The target is an ABM domain-containing protein from Acetobacter.

Target sequence: MSKIEVVAIVKVKPGKEAEAAAAMKACVEPSRAESTNHGYTPHRDLDNPDTLIFIERWDSREALQAHMETPHFRKMAAILEPLLAAPLSVHILQPL

Starting nanobody, numbered sequentially along the chain: QVQLQESGGGLVQAGGSLKLSCTASGLTKFIQGEGWFRQIARKKREFVASIQFNGGSVNYLDSVKGRFIISRDDAKNTLYLQMNSLKPEDTAVYYCAANLGPSIEEDPNDEYYWGQGTQVTVSS

Structure prediction before any mutation:
Amino acid sequence: MSKIEVVAIVKVKPGKEAEAAAAMKACVEPSRAESTNHGYTPHRDLDNPDTLIFIERWDSREALQAHMETPHFRKMAAILEPLLAAPLSVHILQPL
Amino acid sequence: QVQLQESGGGLVQAGGSLKLSCTASGLTKFIQGEGWFRQIARKKREFVASIQFNGGSVNYLDSVKGRFIISRDDAKNTLYLQMNSLKPEDTAVYYCAANLGPSIEEDPNDEYYWGQGTQVTVSS
């Protein structure tokens, strides 16, 4: 089965970028320790400071689903929810 | 966590209409897809309709196409199912489902968040 790439766009409320980034960074090491993960890195959009972006690589859609059930994901989600200006925009990708 | 609450079920005559609602709370900004399933006694839950938030794609069970319309009010975190031209065979408990993962698929999945269900009864 082909691996998938994920772009998750996290738009935060004004003034909440640093708090959101800290929560996202705390999720990095546990997510990379999942055996199905092959990349998990938060980024800042240099032109839009309230936009943060995960770029991720996983074995499959099923692996991504399992990641969202982990305690480290759930902890991050609970911290991020009140900080978000908009729902997450998640794109699940394969190379062309 | 996500909590889902259905409403809008009831008794209706064949040919009639009902509109179901499902209000979500909790981690609602993390939901990637929502859908409706229904359960007739002693059968597995049957897919009815879904909406995928990324791209807005909508899918329907063939037997409800043209009669049922799934929609969403993002501001209220509320999913709707408009059910028109109802038939006795539409009688079931209707459940809403939400997924933080990629989408709602036609097979029911224990990993989805599920509401408690609302009864729809269509009389002849």

Every structure and binding outcome here is computed rather than measured.

Do the binder substitutions Gly101Asn and Pro102Thr strengthen its hold on the target?

Prediction: No, binding gets weaker. In CDR3, Asn101 adds hydrogen bonds to the target's Arg61 backbone and Gln65, but Thr102 lies against Arg61 and gives up proline's contact with the target's Ile92. The polar gains may not repay that lost nonpolar packing.

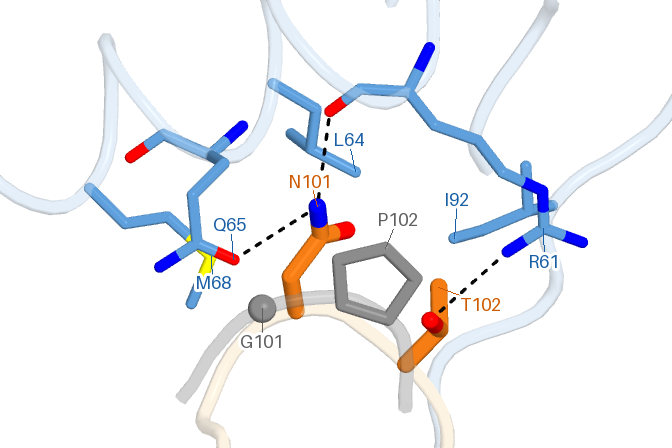
Gly101Asn and Pro102Thr near the target's Arg61, Gln65 and Ile92, with old side chains gray, new ones orange and target residues blue. These views use one predicted model apiece and draw its polar contacts as dashes; the text follows the consensus of the predictions, so the two can differ.

Do Gly101Leu and Glu111Tyr make this a weaker binder?

Prediction: No, a stronger one. Where glycine only grazed the target, Leu101 rests against its helical residues Leu64, Gln65 and Met68. Tyr111 makes no lasting contact but removes a negative charge beside the target's Glu69. Better packing, less repulsion or both could be responsible. This candidate becomes the working design.

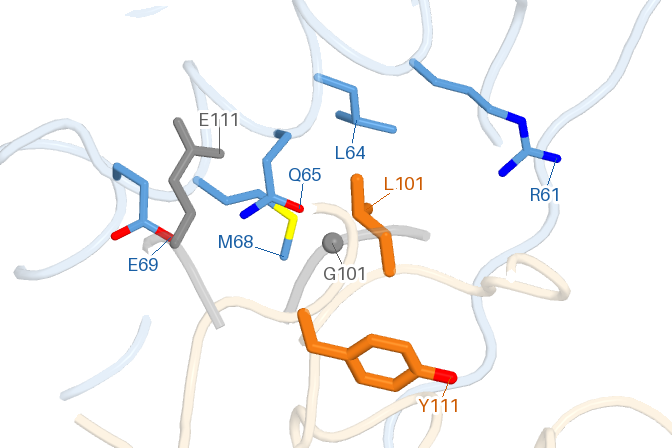
Gly101Leu and Glu111Tyr with the target's Leu64, Gln65, Met68 and Glu69.

Would you expect Gly26Asn and Gln32Phe to give a better or a worse binder?

Prediction: A much worse binder, with no reliable placement on the target. In CDR1, Gly26 only brushed the target's Glu81, while Gln32 hydrogen-bonded to the backbone of its Leu88 and Val90. A phenylalanine side chain cannot make those bonds, which may contribute.

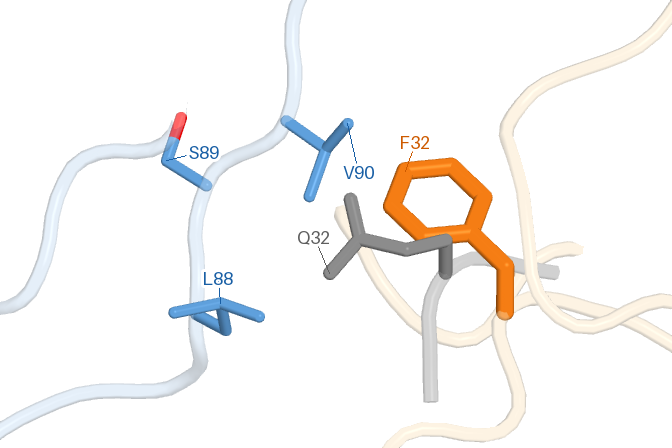
Gln32Phe beside the target's Leu88, Ser89 and Val90.

Do Phe30Tyr and Leu101Asn tighten the binder's grip?

Prediction: No, binding gets far weaker, and the modelled arrangement is uncertain. Phe30 in CDR1 sat among the target's Phe73, Ala77, Leu80, Glu81, Leu84 and Leu88. Both substitutions bring polar groups to largely nonpolar patches, where shedding water is probably costly.

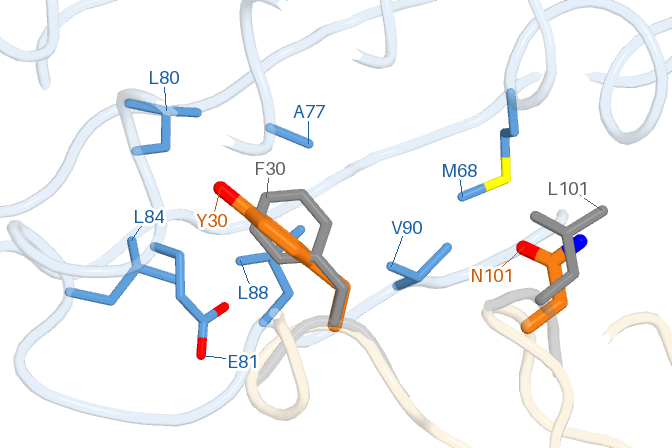
Leu101Asn and Phe30Tyr, laid onto the working design's pose, near the target's Met68, Ala77, Leu80 and Leu84.

Do Ser57Arg and Ser103Ile weaken binding?

Prediction: No, they strengthen it. Neither position, in CDR2 and CDR3 respectively, touches the target consistently before or after, so the contacts do not explain the gain. Both substitutions join the working design.

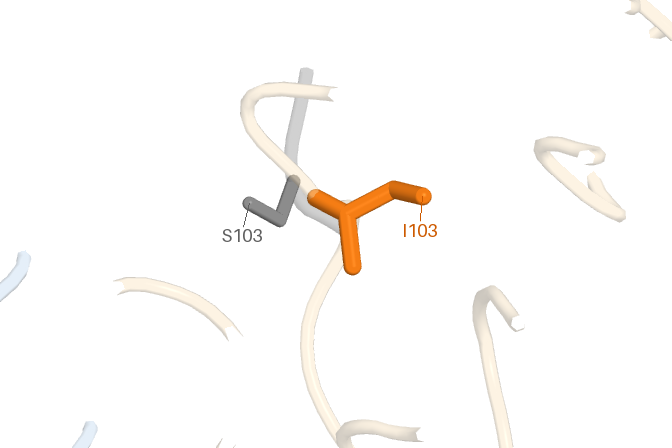
Ser103Ile, with no target residue close enough to be drawn.

Do Asp110Arg and Tyr112Asp make a better or a worse binder?

Prediction: A worse binder. Asp110 hardly reached the target, whereas Arg110 forms a salt bridge with its Glu62. Asp112 keeps tyrosine's contact with the target's Gln65 and adds a hydrogen bond, but brings negative charge near Glu69, which loses its bond to the binder's Tyr113. Repulsion may outweigh the new bridge.

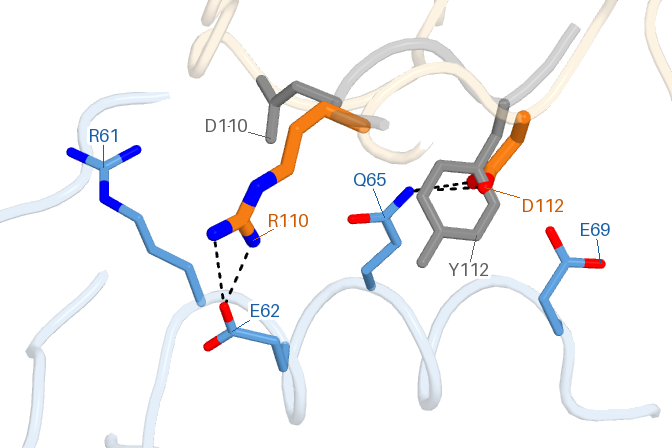
Tyr112Asp and Asp110Arg near the target's Arg61, Glu62, Gln65 and Glu69.

Do Lys29Gly and Tyr112Asp strengthen the hold on the target?

Prediction: No, binding gets weaker. Gly29 keeps the backbone hydrogen bonds to the target's Glu81 and Leu88 but loses lysine's packing along Glu81, Leu84, Ala86 and Pro87. Asp112 again sits near the like-charged Glu69. Either could be costly.

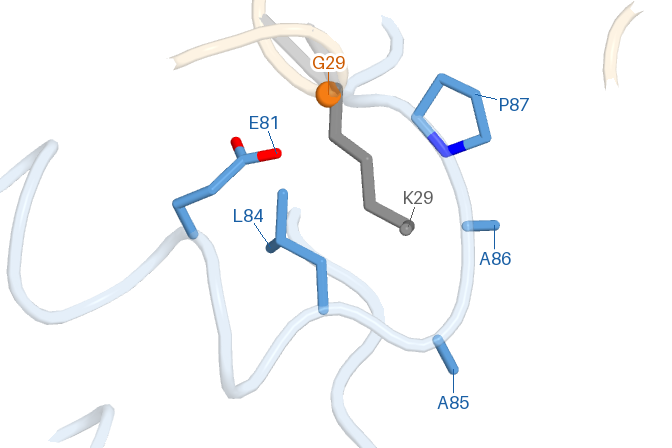
Lys29Gly beside the target's Glu81, Leu84, Ala86 and Pro87.

Do Glu34Met and Tyr112Asn make this a weaker binder?

Prediction: No, binding is about the same, and the working design stays. Position 34 has no stable contact either way. Asn112 trades packing on the target's Gln65 for hydrogen bonds to Gln65 and Glu69. Its neutral amide resembles aspartate in shape, suggesting that charge was aspartate's drawback.

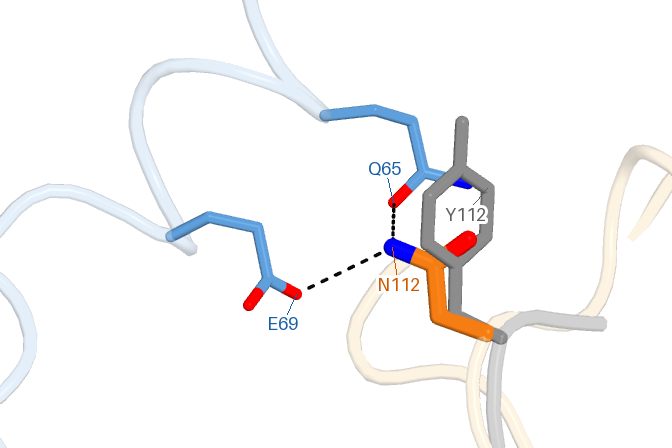
Tyr112Asn with the target's Gln65 and Glu69.

Is the binder better or worse with Asn54Asp and Leu101Phe?

Prediction: Worse. Asp54 in CDR2 loses a faint contact with the target's strand at Ser89 to His91. Phe101 keeps leucine's partners and also reaches the target's Arg61 and Ile92, while the binder's Tyr113 loses its bond to Glu69. Touching more residues need not mean fitting better.

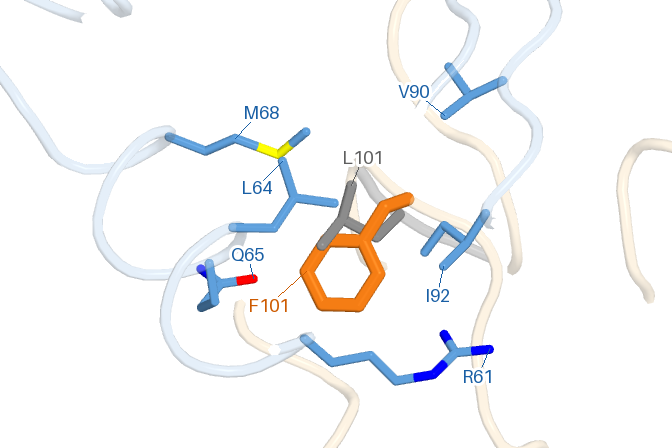
Leu101Phe among the target's Arg61, Leu64, Gln65, Met68 and Ile92.

Do Phe30Tyr and Asn99Thr improve binding?

Prediction: No, it gets far weaker. Tyr30 hydrogen-bonds to the target's Ala77 backbone but leaves Leu80, and the binder's Thr28 and Lys29 lose their bonds to Glu81. The added hydroxyl may shift CDR1. Thr99 also drops asparagine's bond to the target's Gln65.

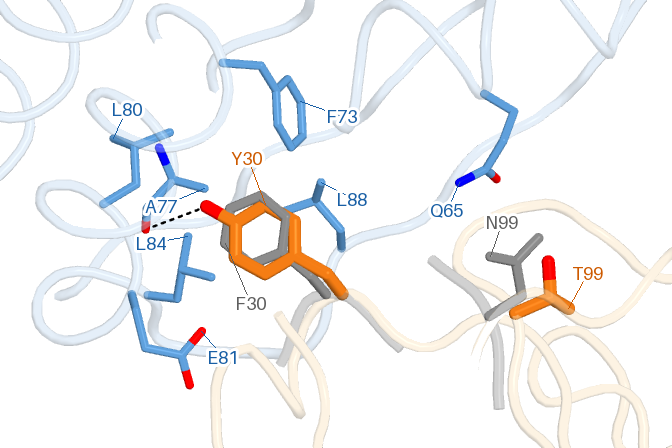
Phe30Tyr and Asn99Thr with the target's Gln65, Ala77, Leu80 and Glu81.

Do Thr28Pro and Tyr113Lys loosen the binder's grip?

Prediction: Yes, binding is weaker. Thr28 bonded to the target's Glu81 through both backbone and side chain. Proline has neither an amide hydrogen nor a hydroxyl, and merely rests there. Lys113 loses tyrosine's bond to the target's Glu69 and, despite its opposite charge, forms no lasting salt bridge.

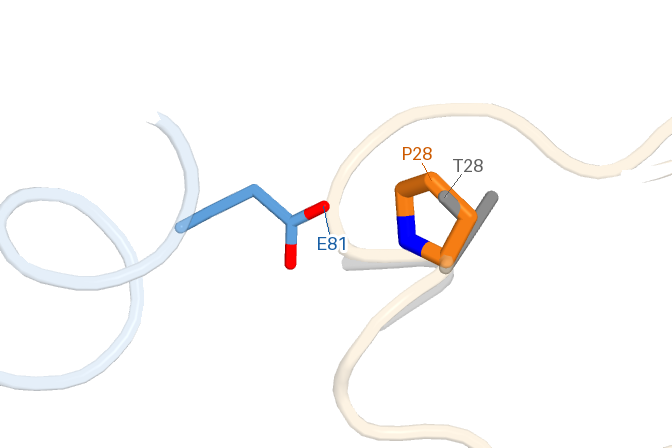
Thr28Pro beside the target's Glu81.

Would Tyr112Arg and Tyr113Asn give a better or a worse binder?

Prediction: Neither; it stays comparable, and the working design is kept. Arg112 still lies against the target's Gln65 and adds salt bridges to Glu62 and Glu69. Asn113 gives up the bond to Glu69, and the binder's Gln1 loses its contacts with Met68 and Arg74. Gains and losses may cancel.

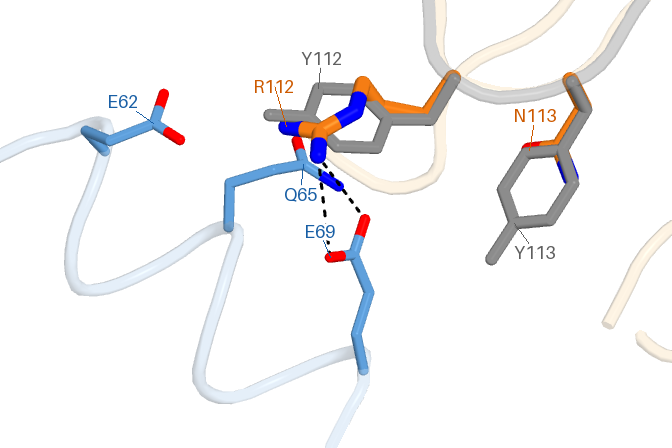
Tyr112Arg and Tyr113Asn near the target's Glu62, Gln65 and Glu69.

Do Pro102Gly and Tyr112His strengthen the hold on the target?

Prediction: No, binding gets far weaker. Gly102 retains a backbone bond to the target's Arg61 but loses proline's packing on Val90 and Ile92. His112 adds a bond to Gln65, while the binder's Gln1, Asn99 and Tyr113 lose theirs to the target. Without proline, CDR3 may be both less anchored and more flexible.

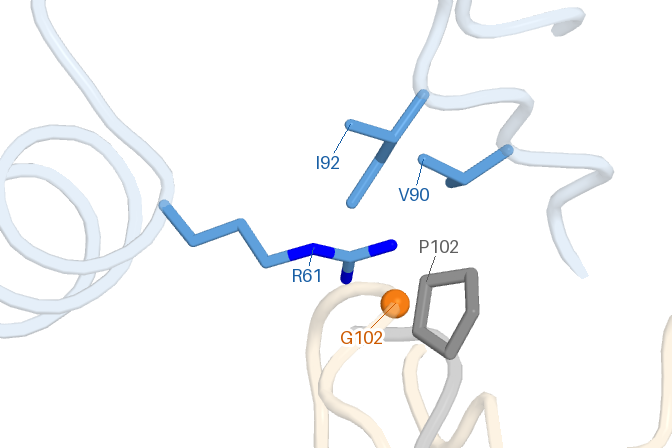
Pro102Gly with the target's Arg61, Val90 and Ile92.

Do Thr28His and Phe30Tyr make this a weaker binder?

Prediction: Yes, much weaker. His28 scarcely meets the target's Glu81, losing threonine's bonds, and Tyr30 again bonds to Ala77 while leaving Leu80. Every candidate with Tyr30 has fared very poorly, which casts suspicion on the hydroxyl, although it never appears alone.

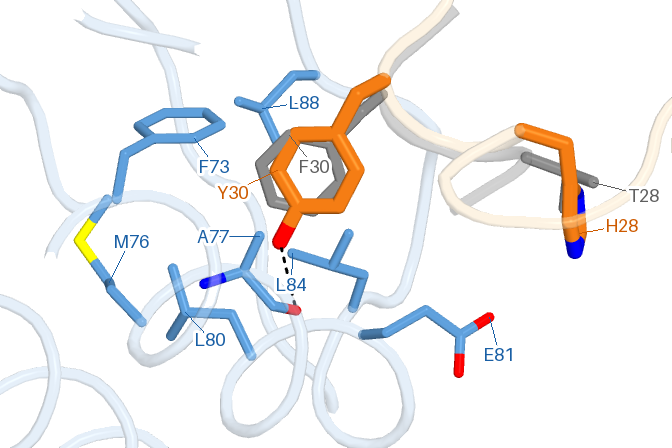
Phe30Tyr and Thr28His near the target's Ala77, Leu80 and Glu81.

Do Leu27Lys and Pro102Trp give a better or a worse binder?

Prediction: A far worse binder. Lys27 stays on the target's Ala77 but exchanges leucine's contact with Glu81 for Ala78. Trp102 loses proline's hold on the target's Arg61, Val90 and Ile92, perhaps because it is too bulky for that spot.

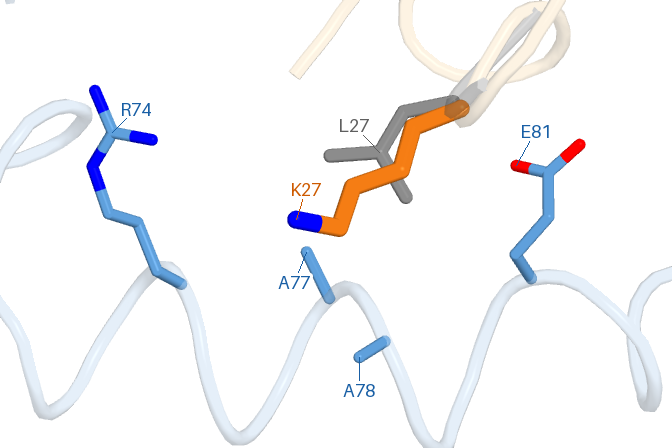
Leu27Lys beside the target's Ala77, Ala78 and Glu81.

Do Phe30Trp and Tyr112Asn tighten binding?

Prediction: No, it gets weaker. Trp30 keeps phenylalanine's nonpolar partners and hydrogen-bonds to the target's Glu81, while the binder's Thr28 loses its side-chain bond there. Asn112 again bonds to the target's Gln65 and Glu69. Since an earlier candidate tolerated Asn112, the larger ring is the likelier cause.

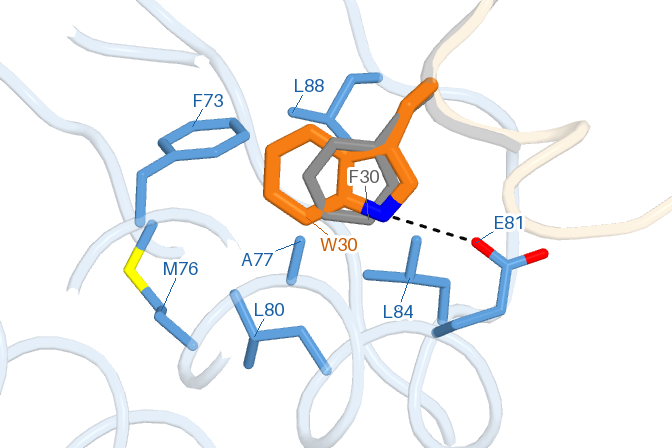
Phe30Trp among the target's Phe73, Leu80, Glu81, Leu84 and Leu88.

Do Lys29Leu and Asn54Ser weaken the hold on the target?

Prediction: Yes, binding is weaker. Leu29 preserves the backbone bonds and most of lysine's packing but misses the target's Ala86, and Ser54 only skims its His91. Lysine's length or its charge near Glu81 may matter, though these small contact changes settle little.

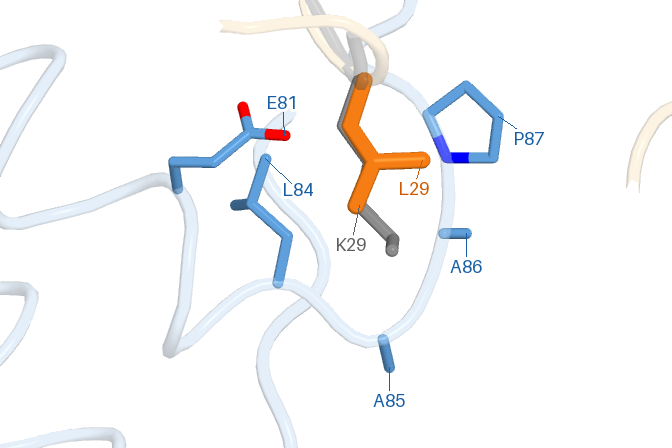
Lys29Leu beside the target's Glu81, Leu84, Ala86 and Pro87.

Is the binder better or worse with Leu100Asp and Pro102Glu?

Prediction: Far worse. Asp100 takes leucine's place against the target's Met68. Glu102 keeps the backbone bond to Arg61 but loses Val90 and Ile92. Carboxylates are probably poor partners for these nonpolar surfaces.

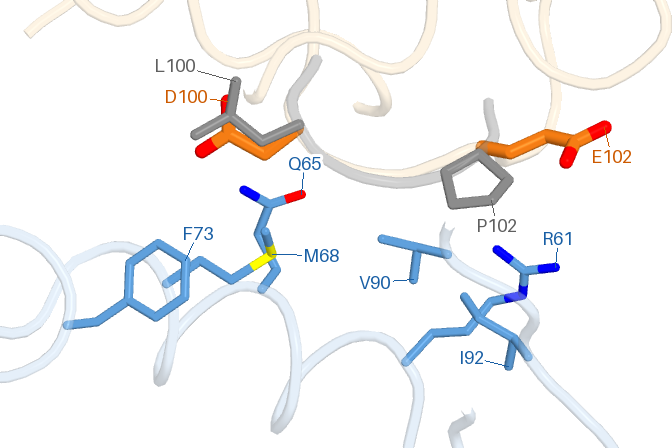
Pro102Glu and Leu100Asp near the target's Arg61, Met68, Val90 and Ile92.

The best design overall carries Ser57Arg, Gly101Leu, Ser103Ile and Glu111Tyr. It is predicted to bind far better than the starting nanobody, with a confidently modelled interface.

Final sequence: QVQLQESGGGLVQAGGSLKLSCTASGLTKFIQGEGWFRQIARKKREFVASIQFNGGRVNYLDSVKGRFIISRDDAKNTLYLQMNSLKPEDTAVYYCAANLLPIIEEDPNDYYYWGQGTQVTVSS

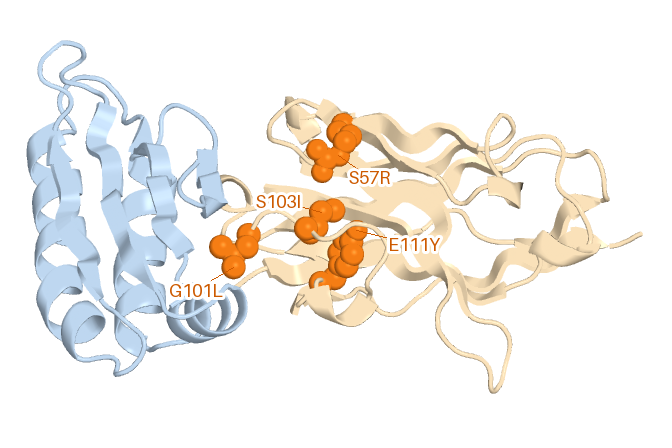
The final complex, with the target pale blue, the binder pale orange and side chains that differ from the start shown as orange spheres.

The predictions favor a binder that grips this target through CDR1 and CDR3, though paired substitutions leave each residue's share uncertain. In CDR1, they favor phenylalanine at 30, over tyrosine or tryptophan, for the nonpolar patch around the target's Phe73, Leu80, Leu84 and Leu88. Around it, they favor Leu27 against the target's Ala77, Thr28 donating hydrogen bonds to Glu81, the long Lys29 along Leu84 to Pro87, and Gln32 bonding to the backbone of Leu88 and Val90.

In CDR3, they favor Asn99 bonding to the target's Gln65, leucines at 100 and 101 against Met68 and its helix, and a compact, rigid Pro102 on Val90 and Ile92. Arg57 and Ile103 are favored together for reasons the contacts leave open, and binder position 112 appears to tolerate neutral or positive side chains. The predictions argue against negative charge near the target's Glu69, polar or oversized groups on the nonpolar patches, and anything that disturbs CDR1's hydrogen bonds to Glu81.